Side-chain preferences of a minibinder for an actinomycete efflux protein

The target is a transmembrane efflux protein from Actinomycetes, and the sequence used here may be a single domain of it.

Target sequence: MLRGTVRARGGRPVEDARVTLLDAAGNVVDSLTTEADGSFRFVDLSSGEYTVIAAGYPPVATVLQVAGGGRTERDLLLGHED

The site is a face of strands carrying the target's Thr20, Leu22, Thr51, Ile53 and Ala61, bordered by loops that include Ala24 to Val28. The binder is a helical, 65-residue protein whose second helix starts out along that loop, with its third across the strands.

Starting design: SPIRALEAIQAEIETAPLDEREREKLRRAARQFEEMARRERSEARPQDPVDDLMAAFRAILRSSQ

Predicted structure:
Amino acid sequence: MLRGTVRARGGRPVEDARVTLLDAAGNVVDSLTTEADGSFRFVDLSSGEYTVIAAGYPPVATVLQVAGGGRTERDLLLGHED
Amino acid sequence: SPIRALEAIQAEIETAPLDEREREKLRRAARQFEEMARRERSEARPQDPVDDLMAAFRAILRSSQ
Repeated sequence: MLRGTVRARGGRPVEDARVTLLDAAGNVVDSLTTEADGSFRFVDLSSGEYTVIAAGYPPVATVLQVAGGGRTERDLLLGHED
Repeated sequence: SPIRALEAIQAEIETAPLDEREREKLRRAARQFEEMARRERSEARPQDPVDDLMAAFRAILRSSQ
């Protein structure tokens, strides 16, 4: 499972932000919108490398590793440049 | 046009300092974002496939450094 929160600059959680998940091969494996508290969850993931993209002005993305059967937690900061 | 913007990013993917695994990952992602852009007709959509692909590109490029 991969879960986290989308936050704006200043730390406020962002509701209804589109979050898109790419696998290590570049496939879009899932897409959802954040809850009222800014939270998102992707379940039933194979272990491996993923890229998480959160919509914003500009959108933000990060590459991370997901352990098999484990939990991976990530906070995405909306509106920051890489 | 979002399609033209996606094509420009695809061209940048071919010249960026990426290894071949990362380049192929971005090629595949770009094709999927392009298909999403072609299927979607509404300008009210809250997310732009172009901006999403650029964010993924920057993240992968950063991770390869």

All structures and outcomes here are computer predictions of binding, based on how a model rates the interface, and none is measured. Every replacement is in the binder, and each step is built on and compared with the best design so far.

The first step puts aspartate in place of Arg31, isoleucine in place of Glu34 and leucine in place of Ala59. Only Ala59 has steady contacts, with the target's Ala61 and Thr62. The design ranks lower and is dropped. Leucine also reaches the target's Val63, but the binder's second helix loses contacts with the target's Leu22, Glu49 and Ile53, which may outweigh that gain.

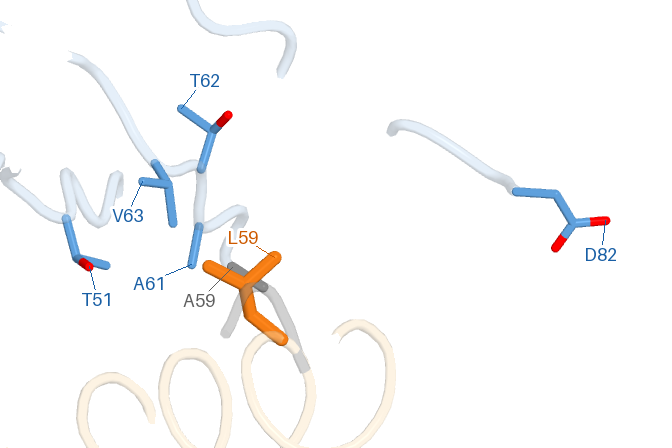
Leucine in place of Ala59 near the target's Ala61, Thr62 and Val63, with the old side chain gray, the new one orange and target residues blue. These views use one predicted model apiece and draw its polar contacts as dashes; the text counts only contacts that most of the models share.

Next come aspartate in place of Ala55, which rests on the target's Pro59, and valine in place of Ile60, which grazes the target's Thr51 and Val63. The predicted effect is strongly negative, and the starting design stays. The model cannot place this variant reliably. A charge pressed against a nonpolar proline ring is a plausible cause.

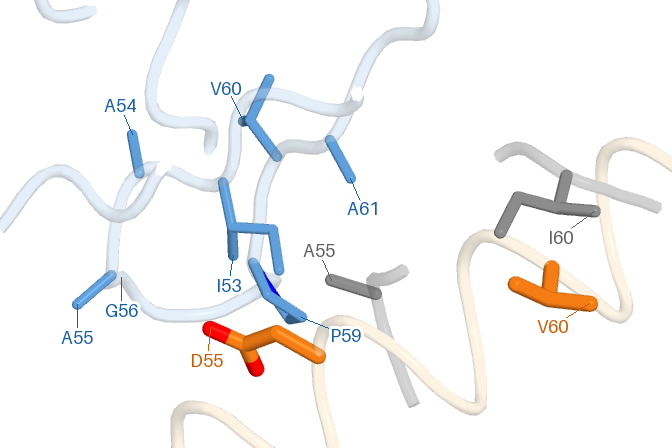
Aspartate in place of Ala55 and valine in place of Ile60, with the target's Ile53, Pro59 and Ala61.

The third step tries valine in place of Ile3, threonine in place of Asp52 and phenylalanine in place of Ala56. Ile3 has no steady contact, while the other two touch the target's Ile53. This design is predicted to bind more tightly, and all three replacements carry forward. Thr52 adds the target's Thr20, and Phe56 spreads over the target's Leu22, Gly26, Thr51 and Ile53. Covering this largely nonpolar patch and removing a charge from it probably help, even though salt bridges to the target's Glu49 disappear.

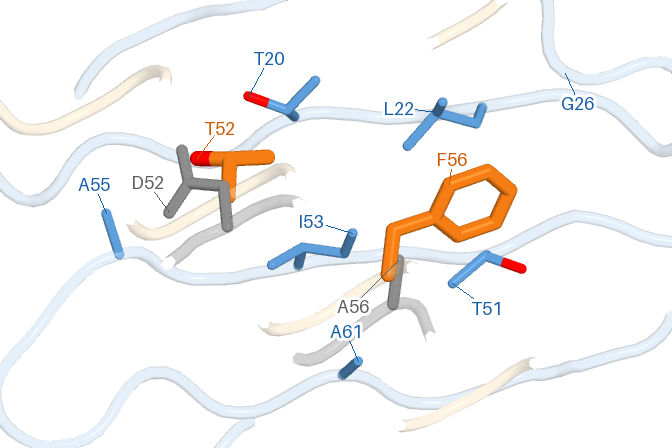
Threonine in place of Asp52 and phenylalanine in place of Ala56, with the target's Thr20, Leu22, Thr51 and Ile53.

Valine in place of Gln32 is then paired with glutamate in place of Arg45. Gln32 hydrogen-bonds to the backbone of the target's Gly26 and Val28, and Arg45 holds the target's Asp16 through a salt bridge and a backbone hydrogen bond. The pair ranks far lower, with no dependable binding position. Valine's side chain cannot form hydrogen bonds, and glutamate would be expected to repel that aspartate.

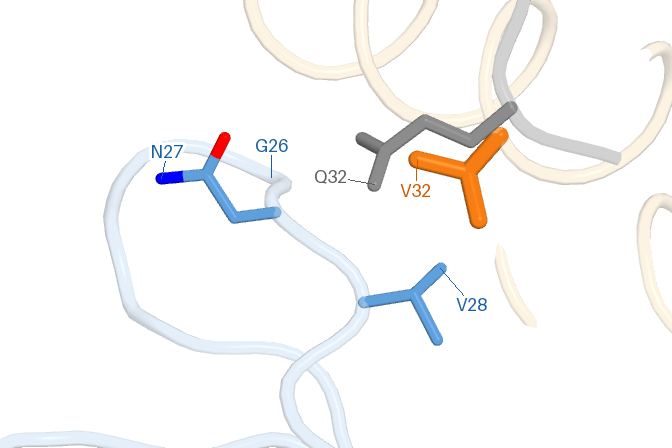
Valine in place of Gln32, overlaid on the earlier pose beside the target's Gly26, Asn27 and Val28.

The same polar contacts are tested with methionine in place of Gln32 and leucine in place of Arg45. Predicted binding is much weaker. The binder shifts: Met32 still lies against the target's Asn27 and Val28 but without hydrogen bonds, and Leu45 makes no steady contact. Nonpolar packing seems a poor substitute for these links.

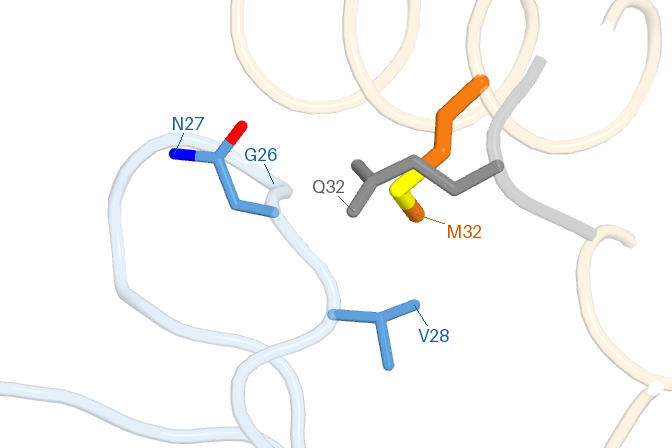
Methionine in place of Gln32, with the target's Gly26, Asn27 and Val28.

Step six combines methionine in place of Gln32, the loop's hydrogen-bonding partner, with arginine in place of Ala29, which lightly touches the target's Leu22 and Gly26. The predicted effect is sharply negative, and the binder's placement is uncertain. Arginine may crowd the loop just as methionine gives up the bonds to it.

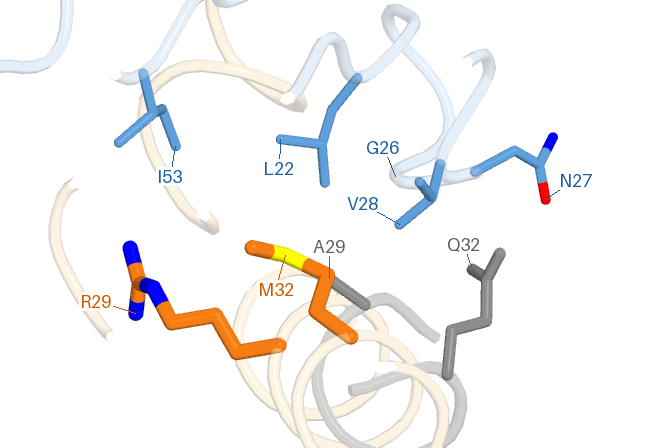
Arginine in place of Ala29 and methionine in place of Gln32, overlaid on the earlier pose near the target's Leu22 and Gly26 to Val28.

Leucine in place of Arg28 follows, together with asparagine in place of Ala55. Arg28 hydrogen-bonds to the backbone of the target's Ala25 and lies along its Gly26 and Asn27, while the alanine sits on the target's Pro59. The variant ranks much lower and has no convincing arrangement. Leucine cannot supply that bond, and polar asparagine probably suits the proline poorly.

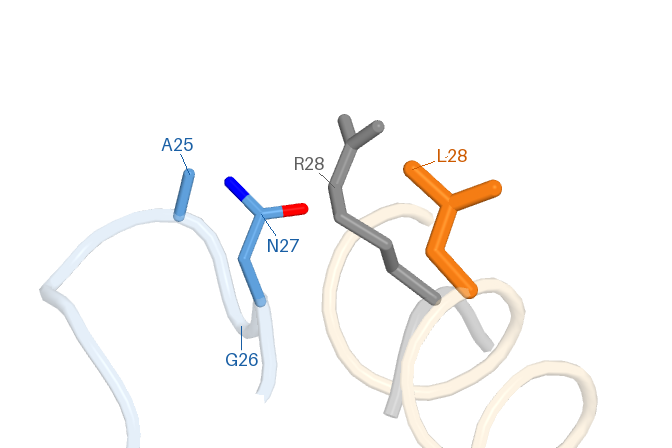
Leucine in place of Arg28, overlaid on the earlier pose beside the target's Ala25, Gly26 and Asn27.

Step eight brings asparagine in place of Ala59, now only brushing the target's Ala61, and arginine in place of Ser63, now without a steady partner. The predicted effect is positive, making this the best design so far. Asn59 settles on the target's Ala61, Arg63 on its Val63, and the binder's unchanged Arg62 gains a salt bridge to the target's Glu81. The longer side chains may secure this end of the helix.

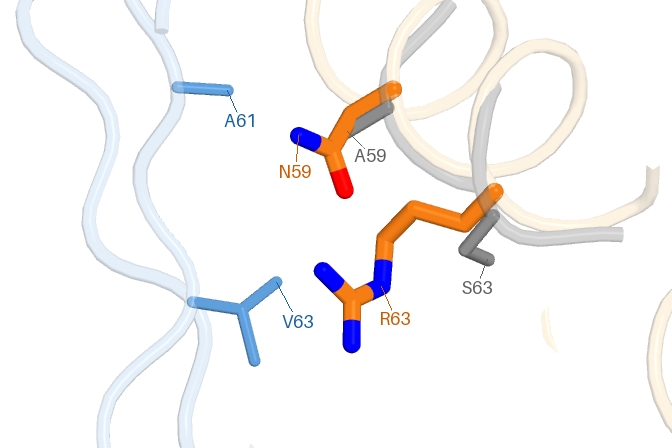
Asparagine in place of Ala59 and arginine in place of Ser63, with the target's Ala61 and Val63.

Glycine in place of Ala29, tyrosine in place of Phe33 and alanine in place of Arg45 arrive together. Ala29 has a backbone-to-backbone hydrogen bond with the target's Gly26, Phe33 covers the target's Thr20, Leu22 and Val28, and Arg45 pairs with its Asp16. The design is predicted to bind far more weakly, and the model cannot settle on a position. The lost salt bridge, a helix loosened by glycine or a buried hydroxyl could each contribute.

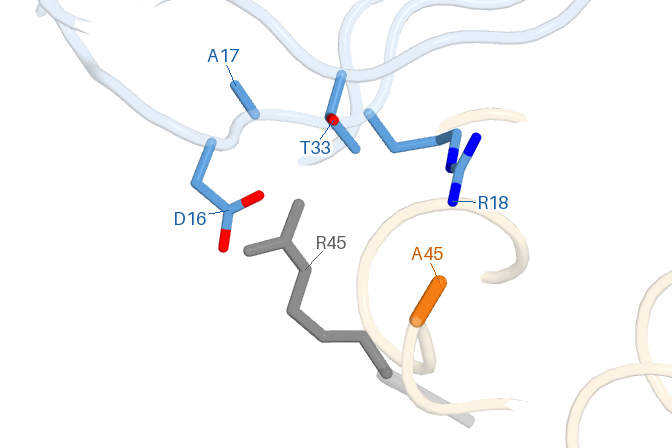
Alanine in place of Arg45, overlaid on the earlier pose near the target's Asp16 and Arg18.

The tenth step uses arginine in place of Lys25, glutamate in place of Asp48 and valine in place of Ala55. On the target, these residues respectively hydrogen-bond to the Ala24 backbone, form a salt bridge with Arg18 and touch Pro59. The result ranks lower and is set aside. Both polar links survive, Glu48 loses touch with the target's Ala55, and valine adds the target's Ile53 and Ala61. The contacts offer no clear explanation, though branched valine is less comfortable in a helix than alanine.

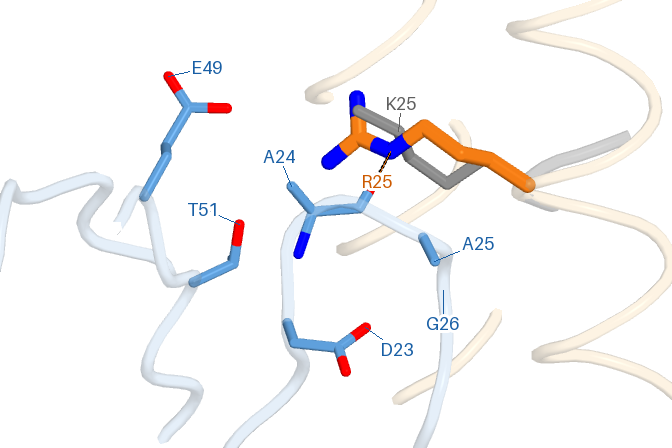
Arginine in place of Lys25, with the target's Ala24, Ala25 and Glu49.

Isoleucine in place of Glu34 and alanine in place of Arg39 alter second-helix residues with no steady target contact. The ranking is essentially unchanged, and neither is kept. The new side chains make no steady contact either, which probably explains the tolerance, although the binder's Phe33 slips off the target's Leu22.

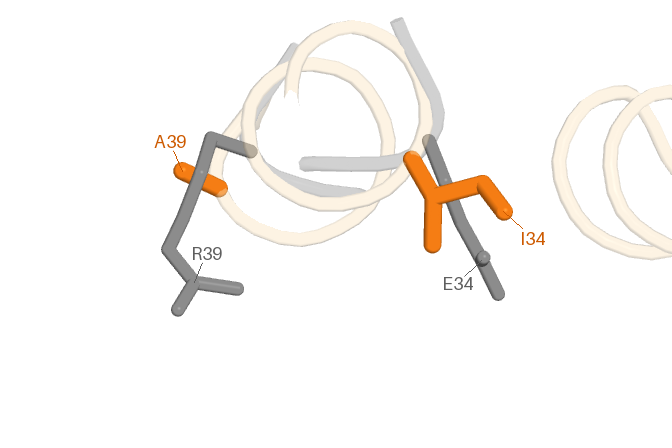
Isoleucine in place of Glu34 and alanine in place of Arg39, with no target residue near enough to draw.

Step twelve has glutamine in place of Arg28 and phenylalanine in place of Gln32, both of which hydrogen-bond to the target's loop backbone. The predicted effect is strongly negative, leaving no trustworthy model of the complex. Glutamine may be too short to stand in for arginine, and the aromatic ring cannot reproduce the bonds of Gln32.

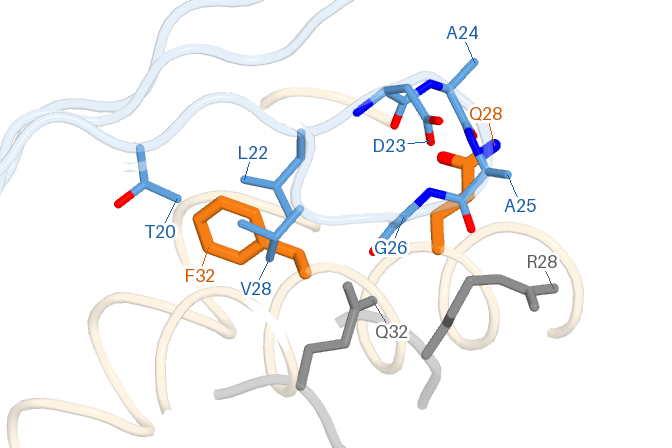
Glutamine in place of Arg28 and phenylalanine in place of Gln32, overlaid on the earlier pose near the target's Ala25, Gly26 and Val28.

Isoleucine in place of Gln32 comes next, with histidine in place of Phe56. The glutamine bonds to the target's loop, and the phenylalanine covers the target's Leu22, Thr51 and Ile53. This variant ranks far lower and cannot be positioned with confidence. It likely suffers twice, losing hydrogen bonds and putting a polar ring on a nonpolar patch.

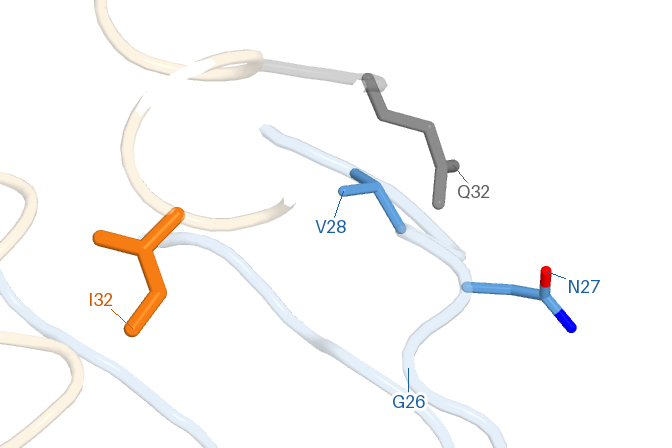
Isoleucine in place of Gln32, overlaid on the earlier pose beside the target's Gly26, Asn27 and Val28.

Another step sets leucine in place of Ala29, methionine in place of Arg45 and glutamate in place of Arg58. The first two bond to the target's Gly26 and Asp16 respectively, while Arg58 has no steady partner. Much weaker binding is predicted, with no reliable placement. Leucine may be too bulky so near the loop, and methionine has no charge to offer the aspartate.

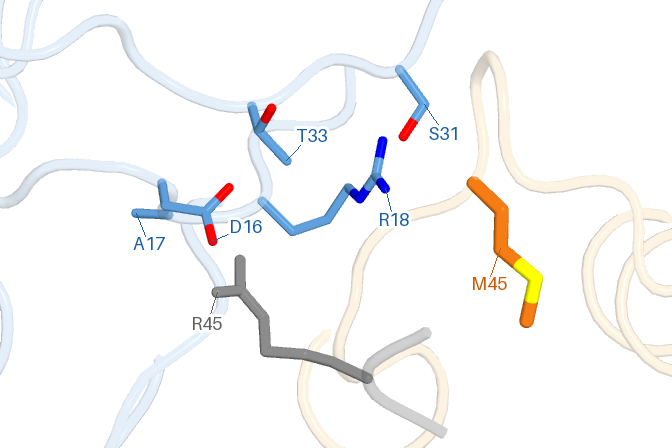
Methionine in place of Arg45, overlaid on the earlier pose near the target's Asp16 and Arg18.

Step fifteen introduces alanine in place of Met36, glutamate in place of Asp51 and glutamate in place of Arg58. Met36 skims the target's Ser31, Asp51 skims its Gly56 and Pro59, and Arg58 has no steady contact. The design ranks far lower, and its position is unresolved. Such light contacts do not explain the drop, though Glu58 might repel the target's Glu81.

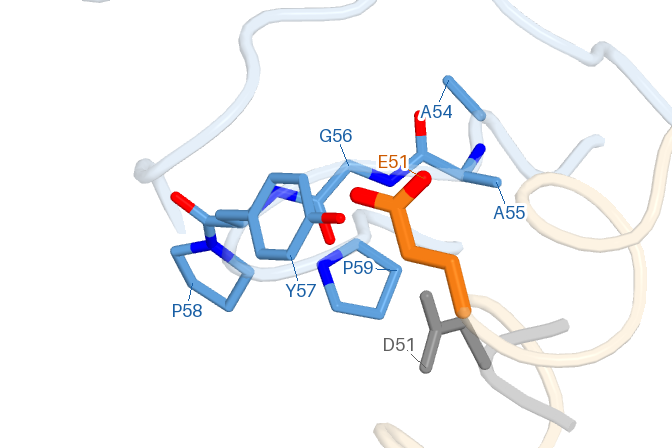
Glutamate in place of Asp51, overlaid on the earlier pose near the target's Gly56 and Pro59.

Lysine in place of Pro46 and alanine in place of Pro49 change third-helix residues that have no steady target contact. The design is predicted to bind more tightly, and both replacements stay. Neither new residue gains a contact, and the binder's Asp48 even loses its salt bridge to the target's Arg18. The benefit may be internal, since proline lacks the backbone hydrogen that helps hold a helix together.

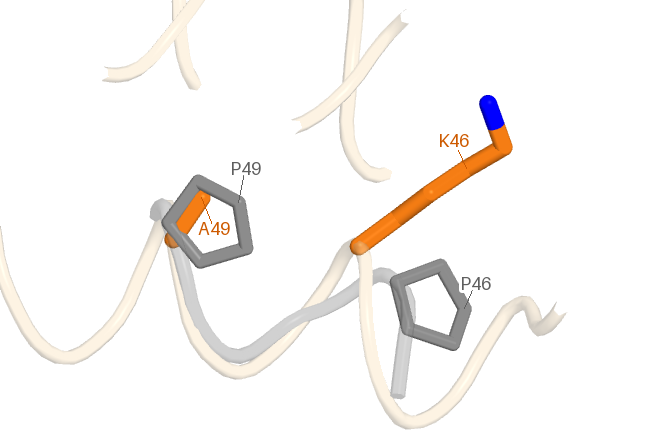
Lysine in place of Pro46 and alanine in place of Pro49, with no target residue near enough to draw.

This is the best design overall, combining steps three, eight and sixteen. It ranks far higher than the start, and its interface is predicted with confidence.

Final design: SPVRALEAIQAEIETAPLDEREREKLRRAARQFEEMARRERSEARKQDAVDTLMAFFRNILRRSQ

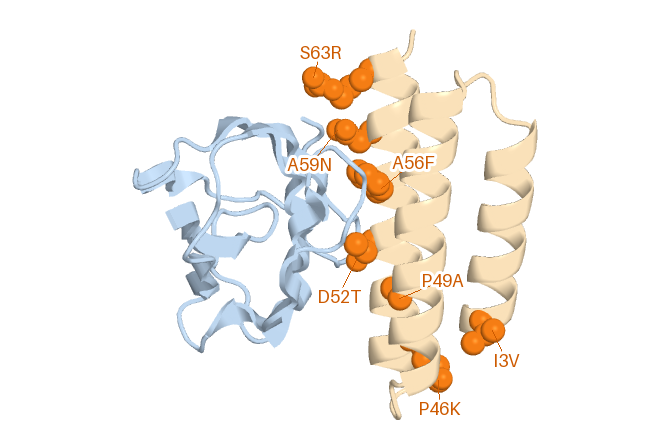
The final complex, with the target pale blue, the binder pale orange and side chains that differ from the start as orange spheres.

Because every step changes several residues, the preferences at single positions are inferences. The predictions favor a largely nonpolar center, with the binder's Phe33, Thr52 and Phe56 covering the target's Thr20, Leu22 and Ile53, and small alanines at binder positions 29 and 55. Around it they favor hydrogen bonds from the binder's Lys25, Arg28 and Gln32 to the target's loop backbone, and the binder's Arg45 against the target's Asp16. Along the third helix they favor Asn59 and Arg63 for packing, Arg58 and Arg62 facing the target's Glu81, and no proline at positions 46 and 49.

The clearest thing to avoid is giving up the binder's Gln32 or Arg45, since every variant lacking either ranks far lower. The same holds for variants that replace its Arg28 or Ala29, or carry a polar side chain at position 55 or glutamate at 58. Extra packing alone does not guarantee a higher rank, as leucine at binder position 59 and valine at 55 both touch more of the target in designs that rank lower.